# A helical minibinder for a Tsukamurella protein kinase

Target, a non-specific serine/threonine protein kinase from Tsukamurella, or possibly one domain of it: MNAAVTTAAALLAVRGTLSAELVVDIVGAIADQLDSWATEGLVYGTVQSSEIDVLLDGDVLVAAALTGFPSPPEVLRPTVLMANARYIAPELLRGNPFSPSVDQYSLACTAFELMTGTEPFAAGTVAETMARAGRGVVPAADLPGDLGVVLATALAPDPHDRYESAGEFAAALRRAVWDHHAPG

Starting binder, 72 residues: REEIRRALREFYDNIERKLERKFERFIRRLRDDGDDDDDDDDDVERLIDDYKQPHEAYMSRWRKTFRAELAQ

The predicted pose of the binder on its target:
């Protein structure tokens, strides 16, 4: 067996983009992890491709997991998250409390990056990046089928407009990928 | 098949070690910052205990999940 462990970030750097099928498998595994924590109110805070280890057998995902630890929201320090996290949900920048929905947002940014090789709201400045995220307009740069709609939902600036859980986001993403490859 | 199970055990064992090392490093940084900030040593240790309890609960659940994954 040629099983190899790498990070999602390292895999992306080698391949440029990851196939939609592989991204959906990674997202599903991470969403399960996030949902397990969300039942206890725990938040990971720094979901990003460098925090995800993957075990591959060739091109087939065997396992994926976040490598850090989750925390209760009341002990998270927003300034530490802002210094270390790439994908900060807009409600956190408004000073709202952390909730598990922030991890869904960060996972969706990660999924977009893995599929496209680019960040969903990247701009020339941090201020413009935050403004784009606050408007919630996701670039649908050649995303097939309903993938753009699913990602835009999970990236909604209002957390109440997002899926009910990371798992529901992952299921919707998997359905959108399946519909894209199905005849008719 | 046995090779895949071995790889999964190693994968999850490595994740567990990474989690524990990251947590220990985080705790050390809290102590270093407390020493530099005029905080009472007792206050820093109370803050550290606030992080340790949720972490211990998380590690217990993570090990349970790990065993369930390997039972397949």
């Amino acid at each position: 067996m040629n099983a190899a462990v790498t990070t999602a970030a390292a895999l992306l750097a080698v391949r440029g983009t990851l196939s939609a099928e592989l991204v959906v498998d990674i997202v599903g595994a991470i969403a399960d992890q996030l949902d397990s924590w969300a039942t206890e109110g725990l938040v990971y805070g720094t979901v990003q491709s460098s925090e995800i280890d993957v075990l591959l057998d060739g091109d087939v995902l065997v396992a994926a997991a976040l490598t850090g630890f989750p925390s209760p929201p009341e002990v998270l320090r927003p300034t530490v998250l802002m210094a270390n996290a790439r994908y900060i949900a807009p409600e956190l920048l408004r000073g709202n409390p952390f909730s598990p929905s922030v991890d869904q947002y960060s996972l969706a940014c990660t999924a977009f990056e893995l599929m496209t090789g680019t960040e969903p709201f990247a701009a020339g400045t941090v201020a413009e990046t935050m403004a784009r995220a606050g408007r919630g307009v996701v670039p649908a740069a050649d995303l097939p089928g309903d993938l753009g709609v699913v990602l835009a939902t999970a990236l909604a600036p209002d957390p109440h407009d997002r899926y009910e859980s990371a798992g529901e986001f992952a299921a919707a993403l998997r359905r959108a990928v399946w519909d894209h490859h199905a005849p008719g | 098949r046995e090779e895949i199970r071995r790889a999964l055990r190693e994968f999850y064992d490595n994740i567990e070690r990474k989690l524990e090392r990251k947590f220990e490093r985080f705790i050390r940084r809290l102590r270093d910052d407390g020493d530099d900030d005029d905080d009472d040593d007792d206050d820093v240790e109370r803050l550290i205990d606030d992080y340790k309890q949720p972490h211990e609960a998380y590690m217990s659940r993570w090990r349970k999940t790990f065993r369930a994954e390997l039972a397949q």

The site combined a patch of target strands (V5, D53 to L55, V62 to A65) with the target loop from T67 to P72 and nearby helical residues (W37, E40, E51, V75). Binder helix 1 ran across the strands to the loop, while helix 2 met the far end of the loop and target W37, E40 and V75.

All structures and effects described here were predicted, and none was measured. Each variant made one or two swaps in the template, meaning the best binder up to that point.

## The loop and the strand patch

F26→L + Y51→N left predicted binding about where it was. On helix 1, the leucine still lay against target F69. On helix 2, the shorter asparagine gave up the tyrosine's contact with target V75, including a hydrogen bond to its backbone, and binder P54 left target P72. These outer contacts seemed dispensable, and the starting design remained the template.

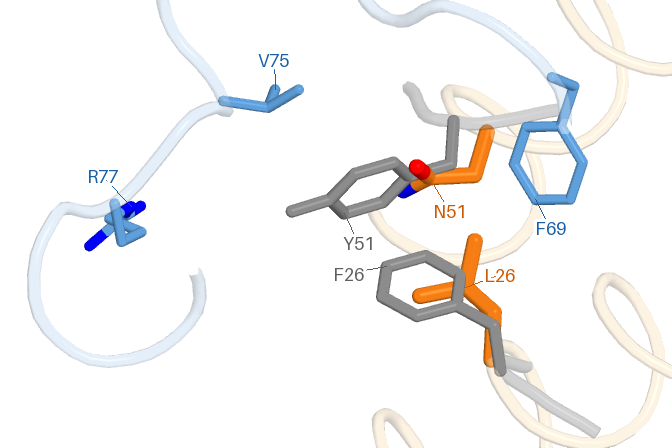
Y51→N and F26→L near target F69, V75 and R77, with old side chains in gray, new ones in orange and target residues in blue. These views use one predicted model apiece and draw its polar contacts as dashes; only those that persist from model to model count as bonds in the text.

F23→Y made no appreciable difference to predicted affinity and was not kept. Either ring at this helix 1 position rested against target F69, and the added hydroxyl found no hydrogen-bond partner on the target.

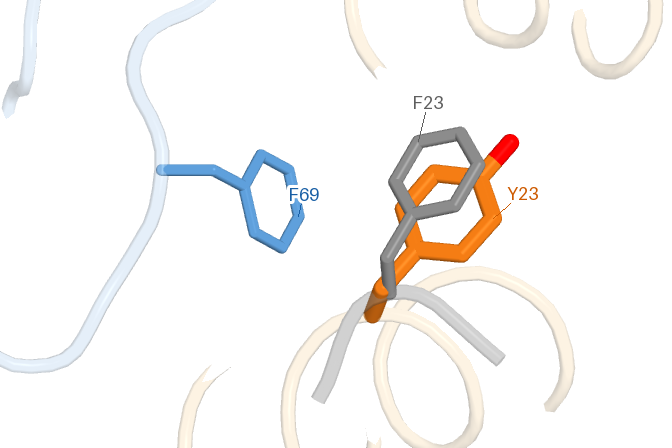
F23→Y beside target F69.

I4→Y + K18→R, both in helix 1, was predicted to weaken binding and was dropped. The tyrosine kept the contact with target M1 and added target V62. The arginine, like the lysine, formed a salt bridge with target D53 and leaned on target T67. With no contact lost, the setback had no evident explanation.

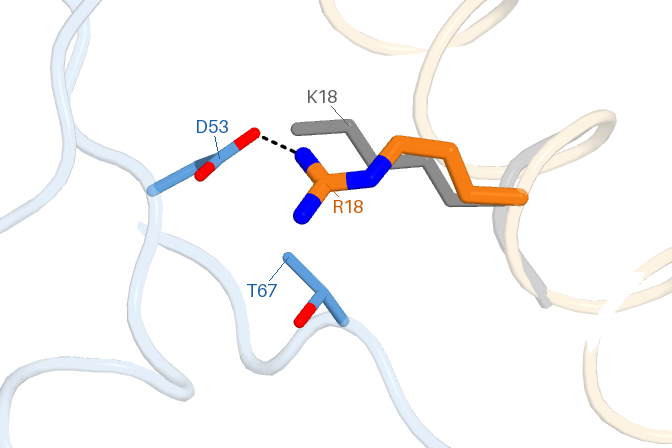
K18→R with target D53 and T67.

With R61→M, expected affinity was essentially unchanged, and the template stayed. The helix 2 arginine had lain against target E40, whereas the uncharged methionine only grazed target S36 and W37. The E40 contact apparently contributed little.

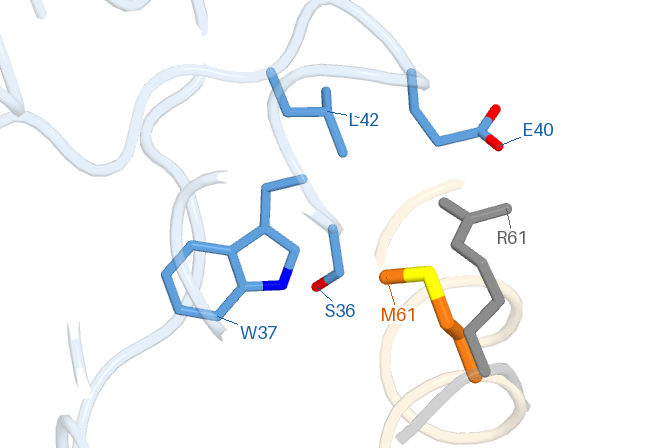
R61→M among target S36, W37, E40 and L42.

The predicted effect of L8→E + P54→V was neutral, so neither swap was retained. On helix 1, the glutamate kept target V62 but lost target L55, and on helix 2 the valine lost the proline's contact with target P72. Binder I4, Y12 and Y51 picked up target V62, A63 and P72, respectively, which may have compensated.

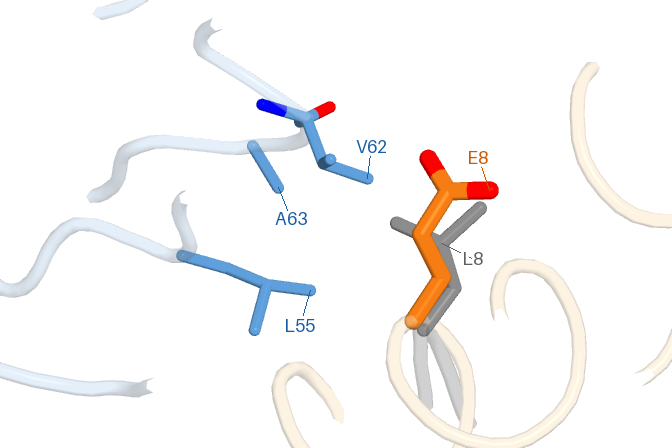
L8→E near target L55, V62 and A63.

## Around target D53 and P70

N14→R + P54→F was predicted to bind more tightly and became the template. The helix 1 asparagine had hardly reached target D53; the longer, positively charged arginine formed a salt bridge with it and lay along target V5. On helix 2, the phenylalanine met target L42 and P70, where the proline had touched target P72. Both charge pairing and extra nonpolar burial were plausible causes, and the variant did not separate them.

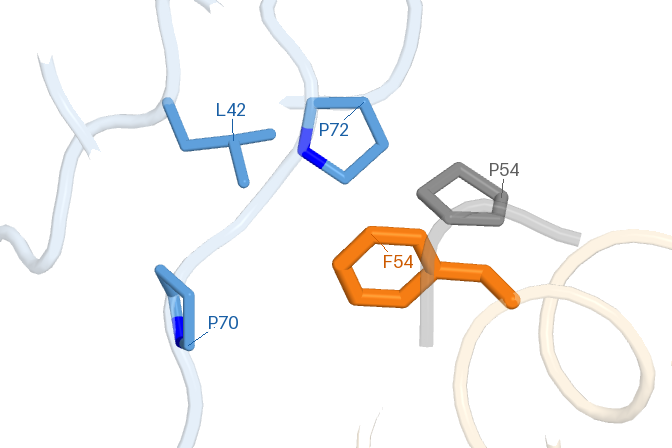
P54→F with target L42, P70 and P72.

Y58→V gave a poorer predicted binder and was discarded. The helix 2 tyrosine had spanned target W37 and P70, but the valine reached only P70. Binder I15 also shifted from target T67 to A65. A small branched side chain probably could not cover the tryptophan as a broad ring had.

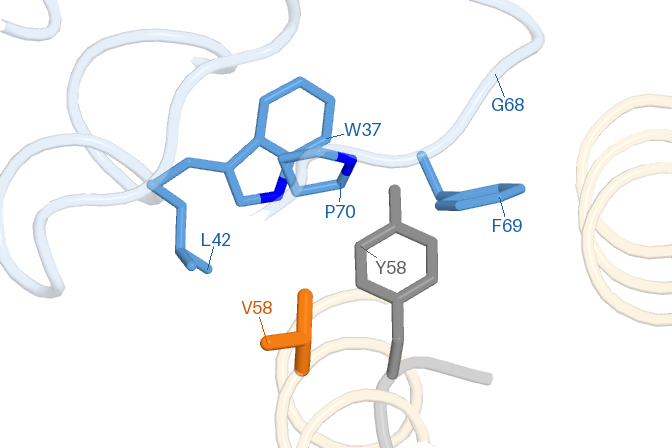
Y58→V among target W37, L42, G68, F69 and P70.

## Helix 1 over target L55

For A7→G, predicted binding held level, and the template kept its alanine. That methyl group had rested on target L55, while glycine merely skimmed target A3, V5 and L55. Binder E10 gained a contact with target V5, perhaps offsetting a small loss.

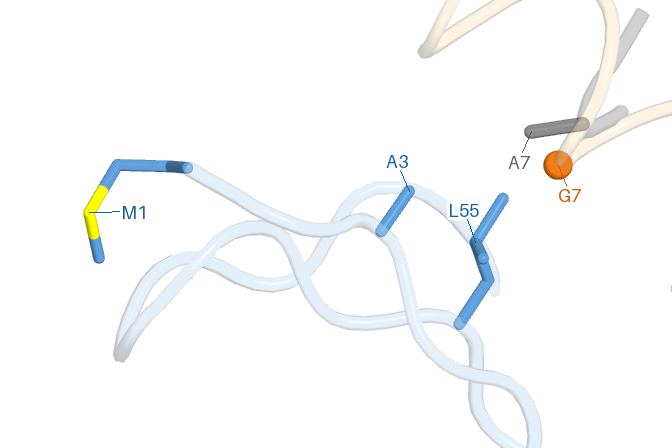
A7→G near target M1, A3 and L55.

A7→T + L30→Y was expected to reduce affinity and was set aside. The threonine touched target L55 as the alanine had. Farther along helix 1, where the leucine had made no lasting contact, the tyrosine reached target V75 and R77 and hydrogen-bonded to the latter. The added contacts did not explain the result. Threonine's polarity and lower helix propensity may have been costly, but neither swap was tested alone.

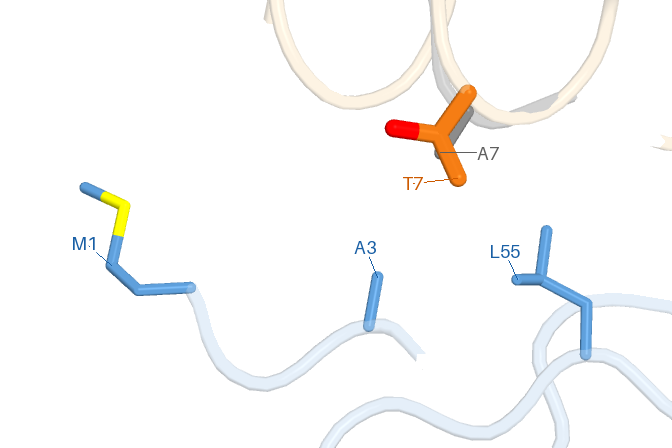
A7→T near target M1, A3 and L55.

A7→I + F23→R had a negative predicted effect and was not adopted. The isoleucine added target M1 and A3 to the L55 contact, and the arginine stayed against target F69. Binder H55 and M59 also met F69, while binder L8 lost target V62. Bulk at position 7 may have nudged the helix, or a charged side chain may have suited the target's ring less well than phenylalanine did.

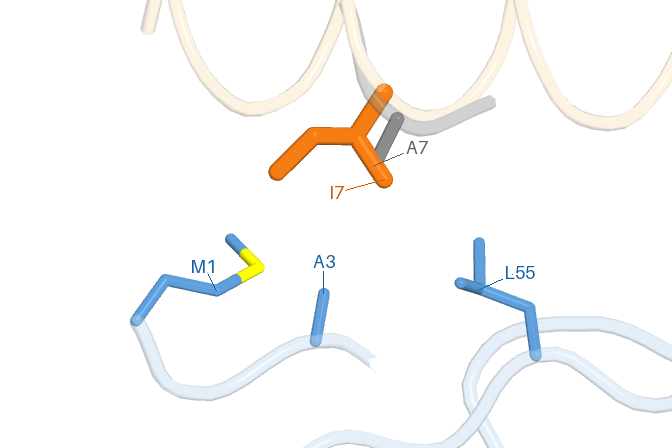
A7→I near target M1, A3 and L55.

## Target E51 and the loop from T67

L8→I + K22→Q was predicted to bind far more weakly and was rejected. The helix 1 lysine had formed a salt bridge with target E51 and had both touched and hydrogen-bonded to target T67. The neutral glutamine lost all of this and met target G68 instead. The isoleucine kept target V62 but lost L55, and binder I15 moved from target T67 to A65. Since losing L55 had been tolerated in the L8→E variant, the lysine's polar contacts were a reasonable suspect, though the pair left the cause unresolved.

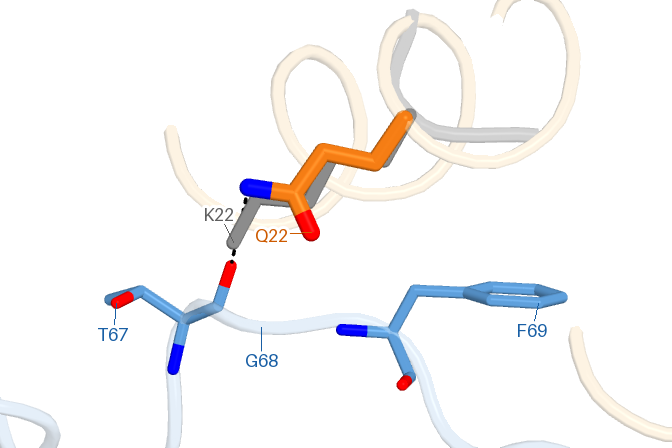
K22→Q with target T67, G68 and F69, the old binder superimposed on the new pose.

L19→K + Y58→F was expected to enhance affinity, and both swaps entered the template. The helix 1 leucine had lain against target T67, G68 and F69. The lysine stayed against G68 and hydrogen-bonded to the backbone of target L66 and G68, while its own backbone bonded to that of T67. An amino group is a natural partner for a loop's exposed carbonyls.

On helix 2, the phenylalanine kept target W37 and P70 and added F69. Binder I15 traded target T67 for A65, and binder K18 settled against target D53. The gain could have come from either swap or both.

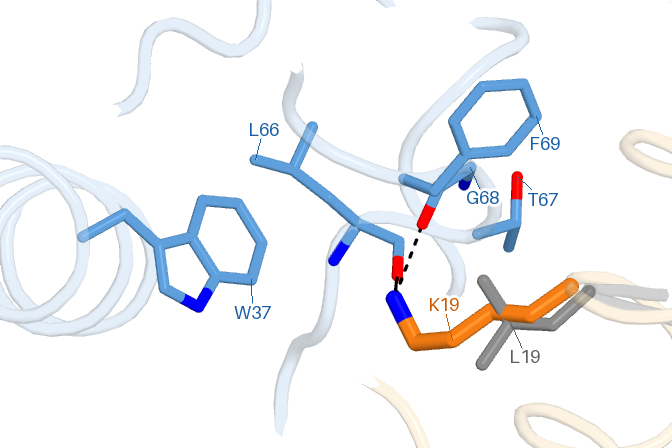
L19→K with target W37 and L66 to F69.

## Nonpolar surfaces facing both helices

F54→M was a comparable predicted binder and did not replace the template. The helix 2 phenylalanine by then covered target L42, P70 and P72, whereas the methionine touched only P72. The ring's wider coverage therefore seemed unnecessary in this template.

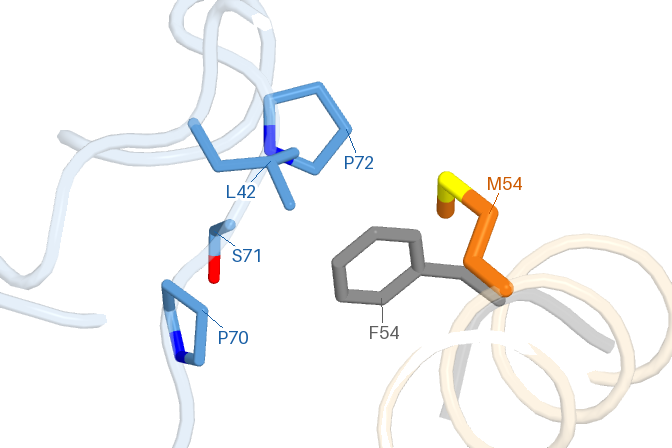
F54→M near target L42, P70, S71 and P72.

Predicted binding weakened with F11→W + R29→N, and the pair was dropped. The helix 1 tryptophan occupied the same patch as the phenylalanine: target V5, D53 to L55 and A63 to A65. Binder position 29 had no persistent target partner before or after, while binder I15 lost target A65. The larger ring may have crowded its neighbour, although asparagine could also have destabilized the helix.

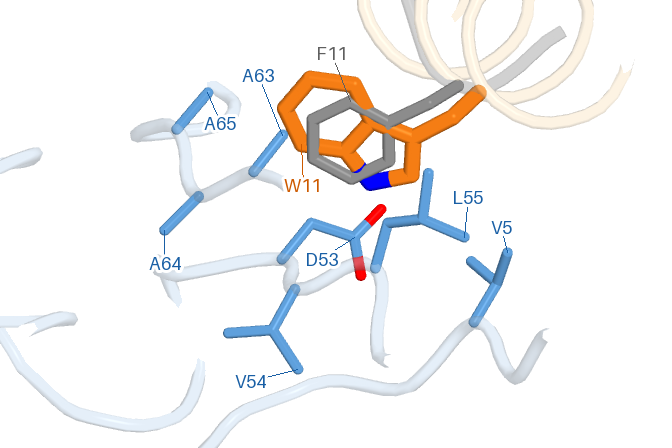
F11→W over target V5, D53 to L55 and A63 to A65.

H55→F was predicted to strengthen binding and was carried into the template. The helix 2 histidine had only brushed target F69, while the phenylalanine sat against it. As the sole swap, it accounted for the gain, probably because a nonpolar ring buried the target's ring better than a polar imidazole did.

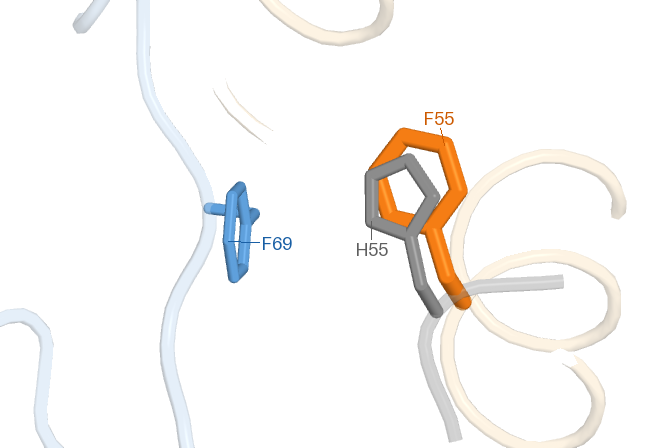
H55→F beside target F69.

## Beside the acidic target residues D53 and E40

I15→V + I48→V had little effect on expected affinity and was not kept. Shortening position 15 on helix 1 preserved its contact with target A65 but removed the one with target D53, apparently at little cost. Position 48, on helix 2, made no sustained target contact with either side chain.

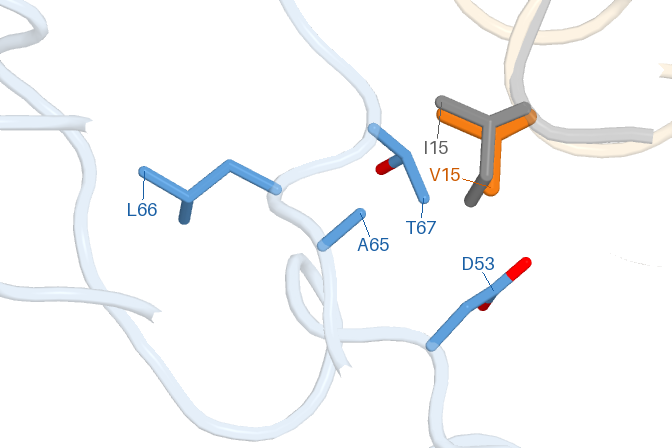
I15→V near target D53, A65, L66 and T67.

For K18→N, the predicted effect was negative, so the lysine stayed. From helix 1 it had lain along target D53 and T67 and formed a salt bridge with D53, whereas the asparagine scarcely reached either. Binder I15 gained target T67 and binder K22 gained target F69, but these seemingly could not replace the lost charge and reach.

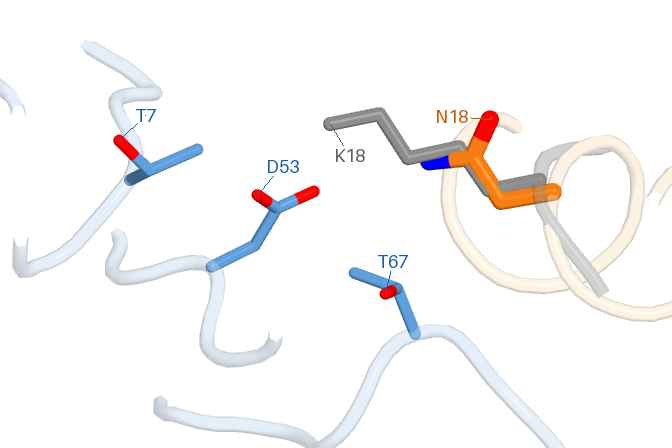
K18→N with target T7, D53 and T67.

I15→V + R61→K was predicted to bind about as tightly as the template, which was retained. The valine again kept target A65 and lost D53. On helix 2, the lysine preserved the salt bridge with target E40 that the arginine made in this template, consistent with either positive group serving there.

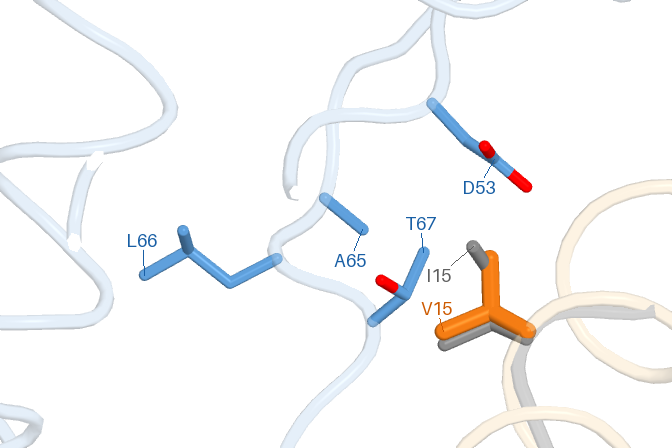
I15→V, from the variant with R61→K, near target D53, A65, L66 and T67.

## The whole interface

The best design overall: REEIRRALREFYDRIERKKERKFERFIRRLRDDGDDDDDDDDDVERLIDDYKQFFEAFMSRWRKTFRAELAQ

It carried N14→R + L19→K + P54→F + H55→F + Y58→F. It was a far better predicted binder than the starting design, and its interface was modelled with confidence.

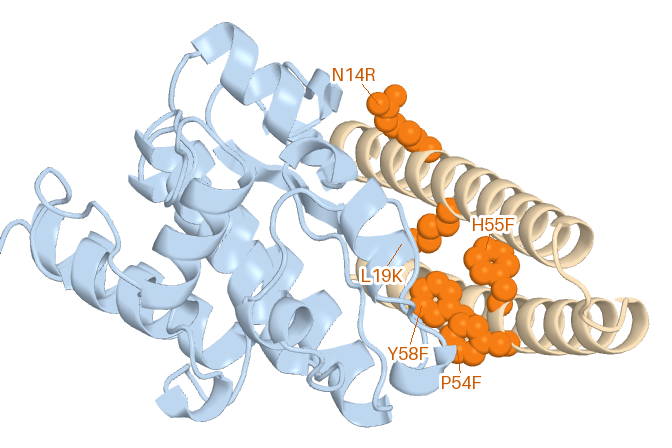
The final complex, with the target in pale blue, the binder in pale orange and side chains that differ from the start as orange spheres.

On helix 1, the predictions favored a nonpolar face over the target strands, centered on binder F11 and flanked by A7, L8 and I15, together with a run of long, positive side chains. Binder R14 and K18 paired with target D53, binder K22 with target E51, and binder K19 with the target backbone from L66 to G68. Of these charged residues, only K18 had its value shown by a single swap.

Around target W37, F69 and P70, the predictions favored aromatic rings, most clearly phenylalanine at binder position 55 and a ring at 58, with binder F23 and F26 also bordering F69. Binder positions 15, 26, 51, 54 and 61 tolerated the alternatives tried.

The predictions argued against a short neutral residue at binder position 18 and a small one at 58. Less certainly, because the swaps came in pairs, they disfavored β-branched residues at 7, tryptophan at 11, arginine at 23 and the combination I4→Y + K18→R. The combination most to be avoided was L8→I + K22→Q, which removed the salt bridge to target E51 and gave the largest predicted loss.